# Substitutions in a minibinder against an Actinomycetes acetyltransferase

Target acetyltransferase: MVIRRAEPADAEAIAVVHVRSWQAAYAGLMPQDHLDGLTPAMRLPLWERLLREPSWPRTGFLVAERDGSVAGFAGFGPGRDADVAPATTAEITTIYLLPEMWAAGIGSRLMTAAVDAMSAAGYEQATLWVVDANARARRFYERTGWRPDGAVQRDDSDGFPLTEIRYRRALEPRG

Starting 64-residue minibinder: MVYKVELVESSDEFDVFRPAESGDKVFYYSKKKKTAKIVSNGKSITYRAYLFKEDDEWVLYILR

Structure prediction before any mutation:
């Protein structure tokens, strides 16, 4: 199993992981018809453009490969929330694995690589947002060093309500 | 998420969009920050977002 920087050729595989992970992770947390309507083709133009952009070291995407195939990906960049300083606070913007890979320890390795990349880029801390009801994701974040910071938001942009909570962690200084 | 959108207003700080089809969302897009603030029912959330033109339509991609 290899963790590496994402490349433009990964766009289709990342789009597939993105959609499949959403459909499995949010079953029972979002309307089924919303999830059933997601397709990788809807996301592909985004990933093609993102992976062409020069980004490293302050923004970046990583993939986890297993047996020659992309099993997961993560992205990070400067924090976007109004109450953080983007020069010193990063955000995990996305992190997903294929559902069949959730129990294989790949997520922890991908998170470690993302945390290392954010620390190497000079960030001092990082945040992420997670659906409150997503117990699996919250457990994973807590086991990998993240804690709720008290921020909560209510998101109904898709036509149904979601409560999200923000997690935060310190990043080891790079000396 | 992917939204087909129409430009309503432009300013130095942000461009304002509405859904190309019927809907009550309003999008405040910052090209400088690569963010979209989505306002619906008096509430708003800001997402990392990317706007570009496809086949003469504006398309807004939300990274989540």
């Amino acid at each position: 199993m290899v963790i590496r920087r994402a490349e433009p050729a990964d766009a289709e595989a990342i789009a597939v992981v993105h959609v499949r992970s959403w459909q499995a992770a949010y079953a029972g947390l979002m309307p089924q018809d919303h999830l059933d309507g997601l397709t990788p083709a809807m996301r592909l133009p985004l990933w093609e453009r993102l992976l062409r952009e020069p980004s490293w070291p302050r923004t970046g995407f990583l993939v986890a490969e297993r047996d020659g195939s992309v099993a997961g990906f993560a992205g990070f960049g400067p924090g976007r929330d109004a109450d953080v300083a983007p020069a010193t606070t990063a955000e995990i913007t996305t992190i997903y694995l294929l559902p069949e890979m959730w129990a294989a320890g790949i997520g922890s390795r991908l998170m470690t690589a993302a945390v290392d990349a954010m620390s190497a880029a000079g960030y001092e801390q990082a945040t992420l947002w997670v659906v409150d009801a997503n117990a699996r994701a919250r457990r994973f974040y807590e086991r990998t060093g993240w804690r709720p910071d008290g921020a909560v938001q209510r998101d109904d942009s898709d036509g149904f309500p979601l409560t999200e909570i923000r997690y935060r962690r310190a990043l080891e200084p790079r000396g | 998420m992917v939204y087909k959108v129409e430009l309503v207003e432009s300013s130095d700080e942000f461009d304002v969009f509405r859904p190309a089809e019927s809907g009550d969302k309003v999008f405040y897009y910052s090209k400088k920050k690569k963010t979209a603030k989505i306002v619906s029912n008096g509430k708003s959330i800001t997402y990392r977002a990317y706007l570009f033109k496809e086949d003469d339509e504006w398309v807004l991609y939300i990274l989540r």

The target site has a hydrophobic patch (Leu46, Trp47, Leu50, Phe61) bordered by Arg49, Glu53 and Arg80. Its Trp22 lies near an acidic stretch containing Asp155, Asp156 and Asp158. The binder engages this surface mainly through its last two strands and its C-terminus. All structures and outcomes here come from computation rather than measurement.

## Lys43Asn, Tyr61Glu and Leu63Val

Binder Lys43 grazes target Arg154, Tyr61 rests on target Pro45 and Leu46, and Leu63 sits against target Trp47, Leu50 and Phe61. Replacing all three is predicted to destabilize the complex severely relative to the start, leaving no reliable pose. Valine may be too short for the patch, and glutamate may suit its oily surroundings poorly.

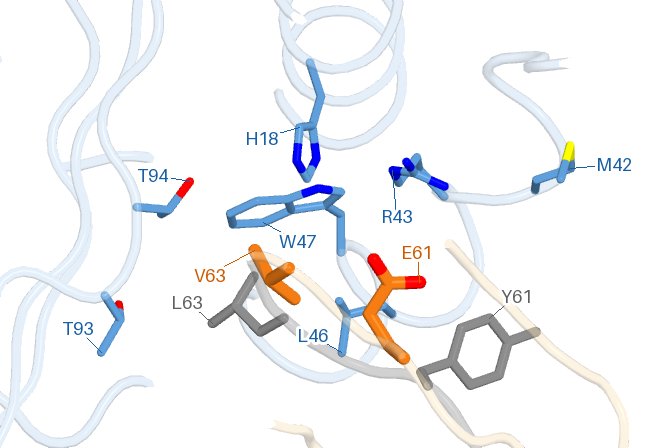
Binder Leu63Val and Tyr61Glu near target Leu46 and Trp47, with old side chains gray, new ones orange and target residues blue. Throughout, dashed lines are the polar contacts of just the one model drawn; a bond that most other predictions lack is treated as absent in the text.

## Thr35Asp and Tyr50Val

Binder Thr35 brushes target Arg80, and Tyr50 lies on target Leu46 and Leu50. This mutant is predicted to be strongly beneficial and becomes the running best. Asp35 forms a salt bridge with target Arg80, while Val50 keeps both leucine contacts and adds target Arg49. Charge pairing and a more compact side chain could each contribute.

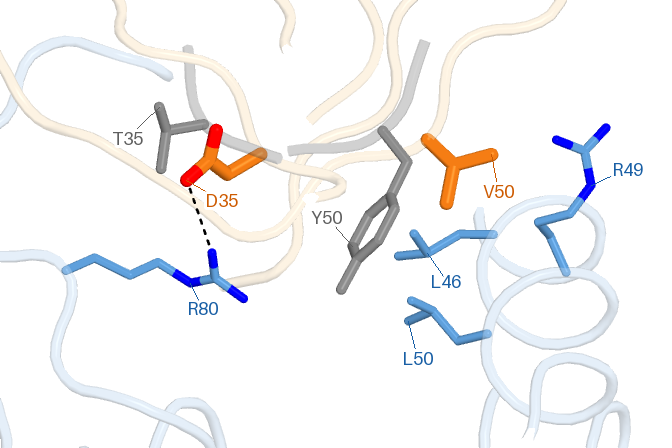
Binder Tyr50Val and Thr35Asp with target Leu46, Arg49, Leu50 and Arg80.

## Ile45Leu, Tyr61Val and Leu63Gln

Binder Ile45 touches target Gln153 and Asp155, Tyr61 covers target Pro45 and Leu46, and Leu63 occupies the hydrophobic patch. The three substitutions are predicted to be highly deleterious, and the binder has no dependable placement. Putting a polar amide against target Trp47 and Phe61 is a plausible cause, though it is not tested alone.

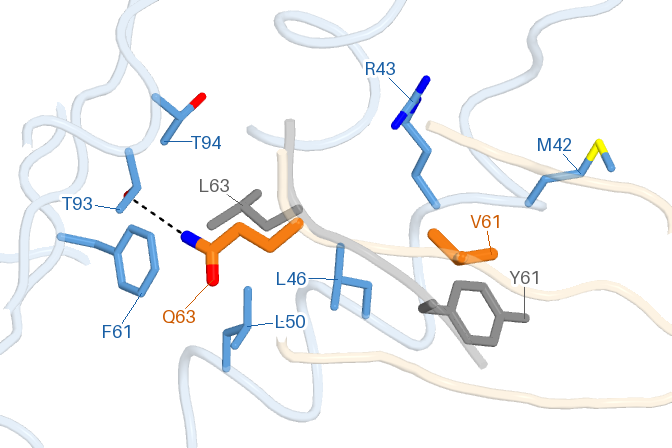
Binder Leu63Gln and Tyr61Val near target Leu46, Leu50 and Phe61.

## Asp35Lys and Arg64Thr

Binder Asp35 pairs with target Arg80. The binder's terminal Arg64 lies on target Trp22 and forms salt bridges with target Asp155, Asp158 and Glu164. Changing both is predicted to destabilize the complex greatly. No convincing pose emerges, perhaps because lysine brings like charge toward target Arg80 while threonine leaves the acidic cluster without its partner.

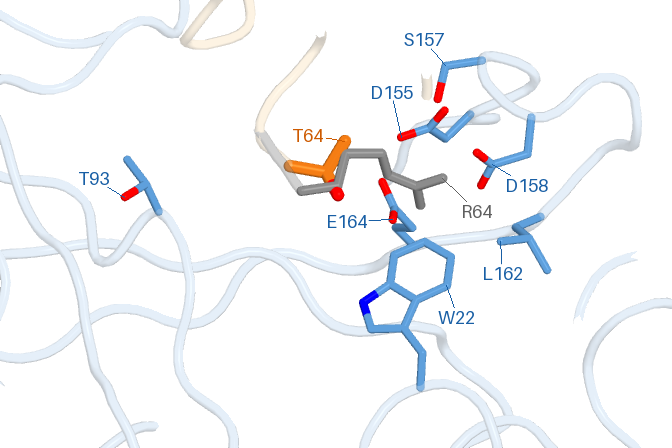
Binder Arg64Thr, laid onto the earlier design's pose, near target Trp22, Asp155, Asp158 and Glu164.

## Lys34Tyr and Val50Ala

Binder Lys34 makes a salt bridge with target Glu53, and Val50 contacts target Leu46, Arg49 and Leu50. Together the substitutions are predicted to be very deleterious. Tyr34 leans on target Arg49 and Glu53 without the charge pair, and Ala50 reaches only target Arg49. Losing both an ionic contact and the leucine packing probably accounts for the drop.

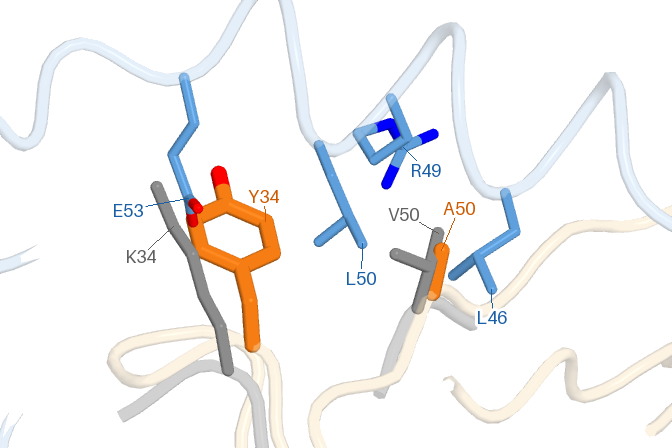
Binder Val50Ala and Lys34Tyr with target Leu46, Arg49, Leu50 and Glu53.

## Lys25Leu, Lys34Ser and Tyr61Gln

Binder Lys25 and Lys34 pair with target Asp156 and Glu53, respectively, while Tyr61 rests on target Pro45 and Leu46. This mutant is predicted to destabilize the complex. Leu25 finds no lasting partner, Ser34 hydrogen-bonds to target Glu53, and Gln61 bonds to the backbone of target Met42 and Leu46. These gains may not repay two lost salt bridges, even with binder Arg48 now pairing with target Glu53.

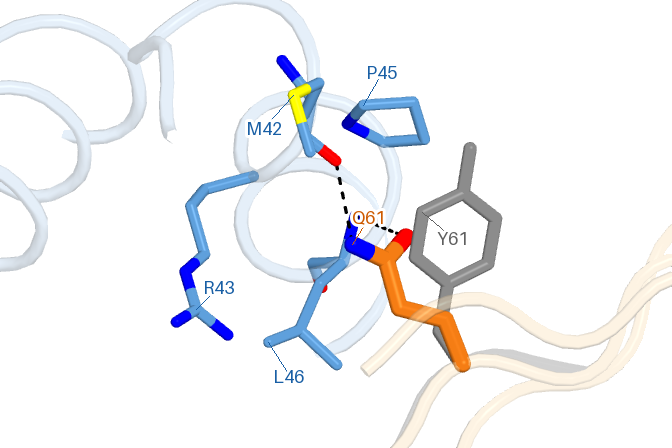
Binder Tyr61Gln beside target Met42, Arg43, Pro45 and Leu46.

## Asp24Lys, Lys33Arg and Lys43His

Binder Asp24 and Lys43 have no persistent target contact in the running best, and Lys33 only skims target Arg80. The combination is predicted to be neutral, so it is not carried forward. Arg33 gains backbone-mediated hydrogen bonds with target Arg80, while Lys24 and His43 remain unengaged. These positions seem peripheral in this pose.

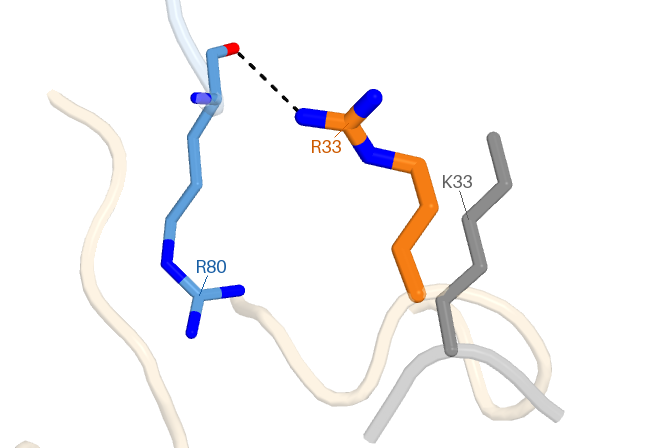
Binder Lys33Arg next to target Arg80.

## Tyr3Leu and Val50Arg

Binder Tyr3 touches target Ser157 and hydrogen-bonds to its backbone, while Val50 sits on target Leu46, Arg49 and Leu50. Substituting both is predicted to destabilize the complex sharply. Leu3 loses steady contact. Arg50 keeps the packing and gains a salt bridge with target Glu53, but places positive charge close to target Arg49. That repulsion and the missing tyrosine bond may outweigh the gain.

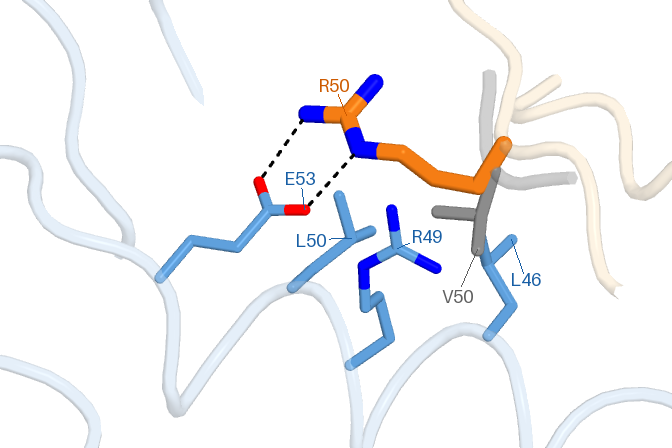
Binder Val50Arg among target Leu46, Arg49, Leu50 and Glu53.

## Lys43His, Ile45Val and Thr46Val

Binder Lys43 has no stable partner, Ile45 lies against target Gln153 and Asp155, and Thr46 against target Arg80. This set is predicted to stabilize the complex, and all three substitutions enter the running best. His43 now rests on target Arg154, and both valines retain their predecessors' contacts. Elsewhere, binder Lys25 trades its salt bridge for packing on target Ser157, which binder Ile38 also reaches.

Valine favors strands and may help this edge settle against the target. Lys43His also appears in an earlier neutral mutant, so it may not be enough alone.

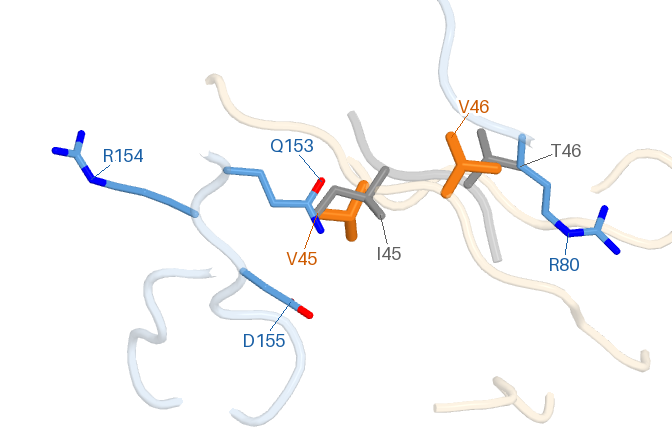
Binder Ile45Val and Thr46Val with target Arg80, Gln153, Arg154 and Asp155.

## Lys25Arg and Arg64Leu

Binder Lys25 touches target Ser157, while Arg64 lies on target Trp22 and pairs with target Asp155 and Asp158. The mutant is predicted to be severely deleterious and has no trustworthy pose. Since position 25 keeps its charge, the likelier cause is leucine, which could cover the tryptophan but cannot pair with the aspartates.

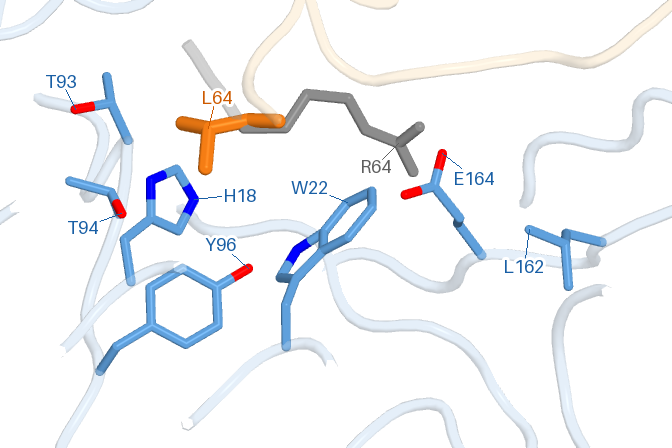
Binder Arg64Leu near target His18, Trp22, Tyr96 and Glu164.

## Lys34Arg and Tyr61Gly

Binder Lys34 now makes only glancing contact with target Glu53, and Tyr61 still covers target Pro45 and Leu46. The pair is predicted to be beneficial and is carried into the running best. Arg34 forms a salt bridge with target Glu53 and a hydrogen bond to the backbone of target Pro54. Gly61 hardly reaches target Leu46, and binder Val50 loses its hold on that leucine.

Arginine's reach and extra hydrogen-bond donors may explain the gain. The contacts show no obvious advantage for glycine, although the tyrosine is evidently dispensable here.

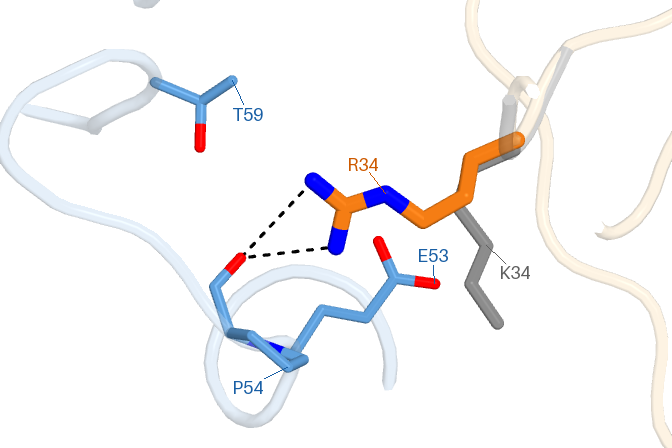
Binder Lys34Arg with target Glu53, Pro54 and Thr59.

## Arg48Gln and Gly61Tyr

Binder Arg48 lies on target Leu50 and pairs with target Glu53, while Gly61 grazes target Leu46. These substitutions are predicted to destabilize the complex. Gln48 touches target Leu50 and Arg80 but gives up the salt bridge, and Tyr61 regains target Pro45 and Leu46. The lost charge may matter, or the ring may hinder the fit despite its extra contacts.

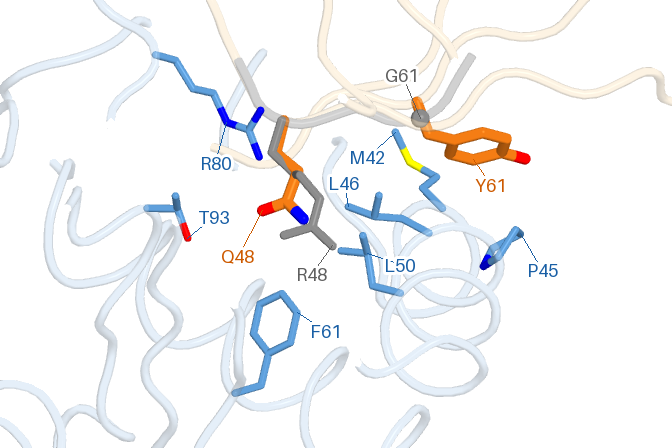
Binder Arg48Gln and Gly61Tyr near target Pro45, Leu46, Leu50 and Arg80.

## Tyr47Lys, Arg48Gln and Arg64Lys

Binder Tyr47 hydrogen-bonds to target Asp155, Arg48 pairs with target Glu53, and Arg64 joins target Trp22 to the aspartates. Changing all three is predicted to be neutral, and the running best stands. Lys47 pairs with target Glu164, Gln48 hydrogen-bonds to target Thr93, and Lys64 keeps the tryptophan contact and both salt bridges. The new polar contacts may offset those lost.

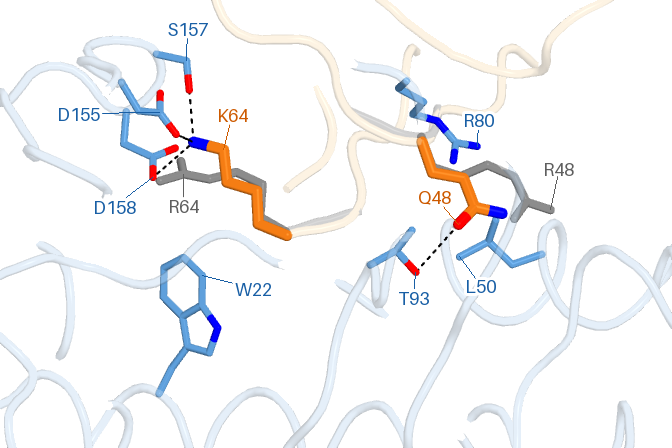
Binder Arg64Lys and Arg48Gln with target Trp22, Thr93, Asp155 and Asp158.

## Arg48Gln and Phe52Glu

Binder Arg48 contacts target Leu50 and Glu53, and Phe52 lies across target Pro45 and Arg49. This mutant is predicted to be deleterious. Gln48 again lacks the salt bridge, this time without bonding to target Thr93. Glu52 pairs with target Arg52 but abandons the ring's packing, which an exposed salt bridge probably replaces poorly.

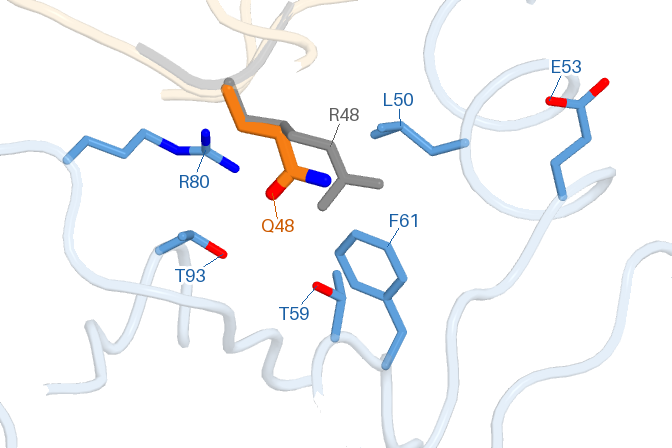
Binder Arg48Gln near target Leu50, Glu53, Arg80 and Thr93.

## Val46Ala and Tyr47Leu

Binder Val46 rests on target Arg80 and bonds to it through the backbone, while Tyr47 touches and hydrogen-bonds to target Asp155. The substitutions are predicted to destabilize the complex. Both new residues make backbone hydrogen bonds to target Arg80, but the valine packing and the aspartate contact disappear. Unlike lysine at position 47, leucine offers nearby acids no polar partner, which may contribute.

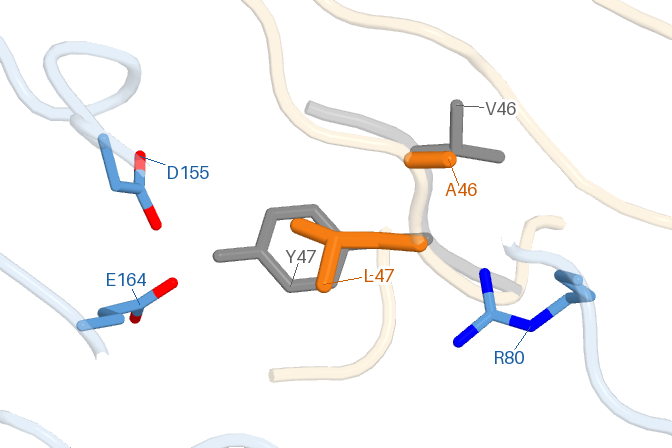
Binder Tyr47Leu and Val46Ala with target Arg80, Asp155 and Glu164.

## Val50Leu and Arg64Lys

Binder Val50 touches target Arg49 and Leu50, and Arg64 contacts target His18, Trp22, Asp155, Ser157 and Asp158. The exchange is predicted to be neutral and is not kept. Lys64 preserves all those contacts, and Leu50 extends to target Leu46 and Glu53, although binder Arg48 loses its salt bridge. Both positions seem to tolerate a close chemical relative.

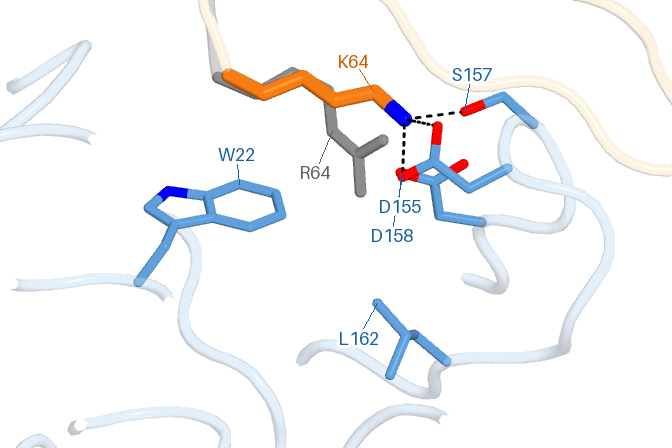
Binder Arg64Lys beside target Trp22, Asp155, Ser157 and Asp158.

## Arg48Lys and Arg64Pro

Binder Arg48 pairs with target Glu53, and Arg64 with target Asp155 and Asp158, while its backbone bonds to target His18. This mutant is predicted to destabilize the complex drastically, with no credible pose remaining. Lysine preserves the charge at position 48, so suspicion falls on proline, which removes the side-chain charge and constrains the backbone.

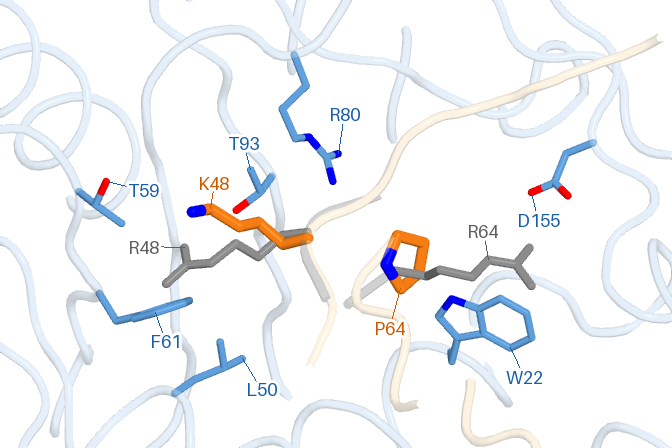
Binder Arg64Pro and Arg48Lys near target Trp22, Leu50, Arg80 and Asp155.

## The resulting design

The best design overall carries Lys34Arg, Thr35Asp, Lys43His, Ile45Val, Thr46Val, Tyr50Val and Tyr61Gly. It has a confidently modelled interface and is predicted to form a much more stable complex than the start.

Final sequence: MVYKVELVESSDEFDVFRPAESGDKVFYYSKKKRDAKIVSNGHSVVYRAVLFKEDDEWVLGILR

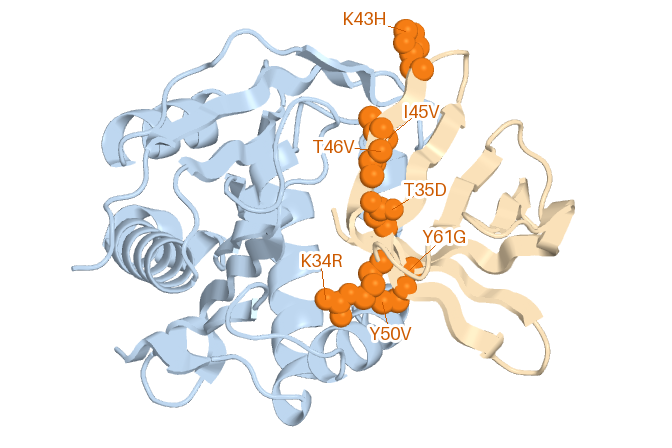
The final complex, with the target pale blue, the binder pale orange and side chains that differ from the start as orange spheres.

## What this target wants from a binder

The predictions favor a long, positive side chain at binder position 64, lying on target Trp22 and pairing with target Asp155 and Asp158. Arginine and lysine both serve, whereas every mutant with an uncharged residue there loses its pose. They also favor leucine at binder position 63, against target Trp47, Leu50 and Phe61, and a medium aliphatic residue such as valine or leucine at position 50.

Along the binder's fifth strand, the favored pattern is valine at 45 and 46, a partner for target acids at 47 (tyrosine or lysine), and phenylalanine at 52. Binder Arg34 and Arg48 complement target Glu53, although the loss of Arg48 can apparently be offset. Binder Asp35 enters with a salt bridge to target Arg80, but that contact is not evident in the final model. Position 61 needs no large side chain.

The predictions discourage smaller or polar residues at binder position 63, alanine or arginine at 50, and trading nonpolar packing for exposed charge pairs. Because every substitution is tested alongside others, these preferences remain inferences about individual positions.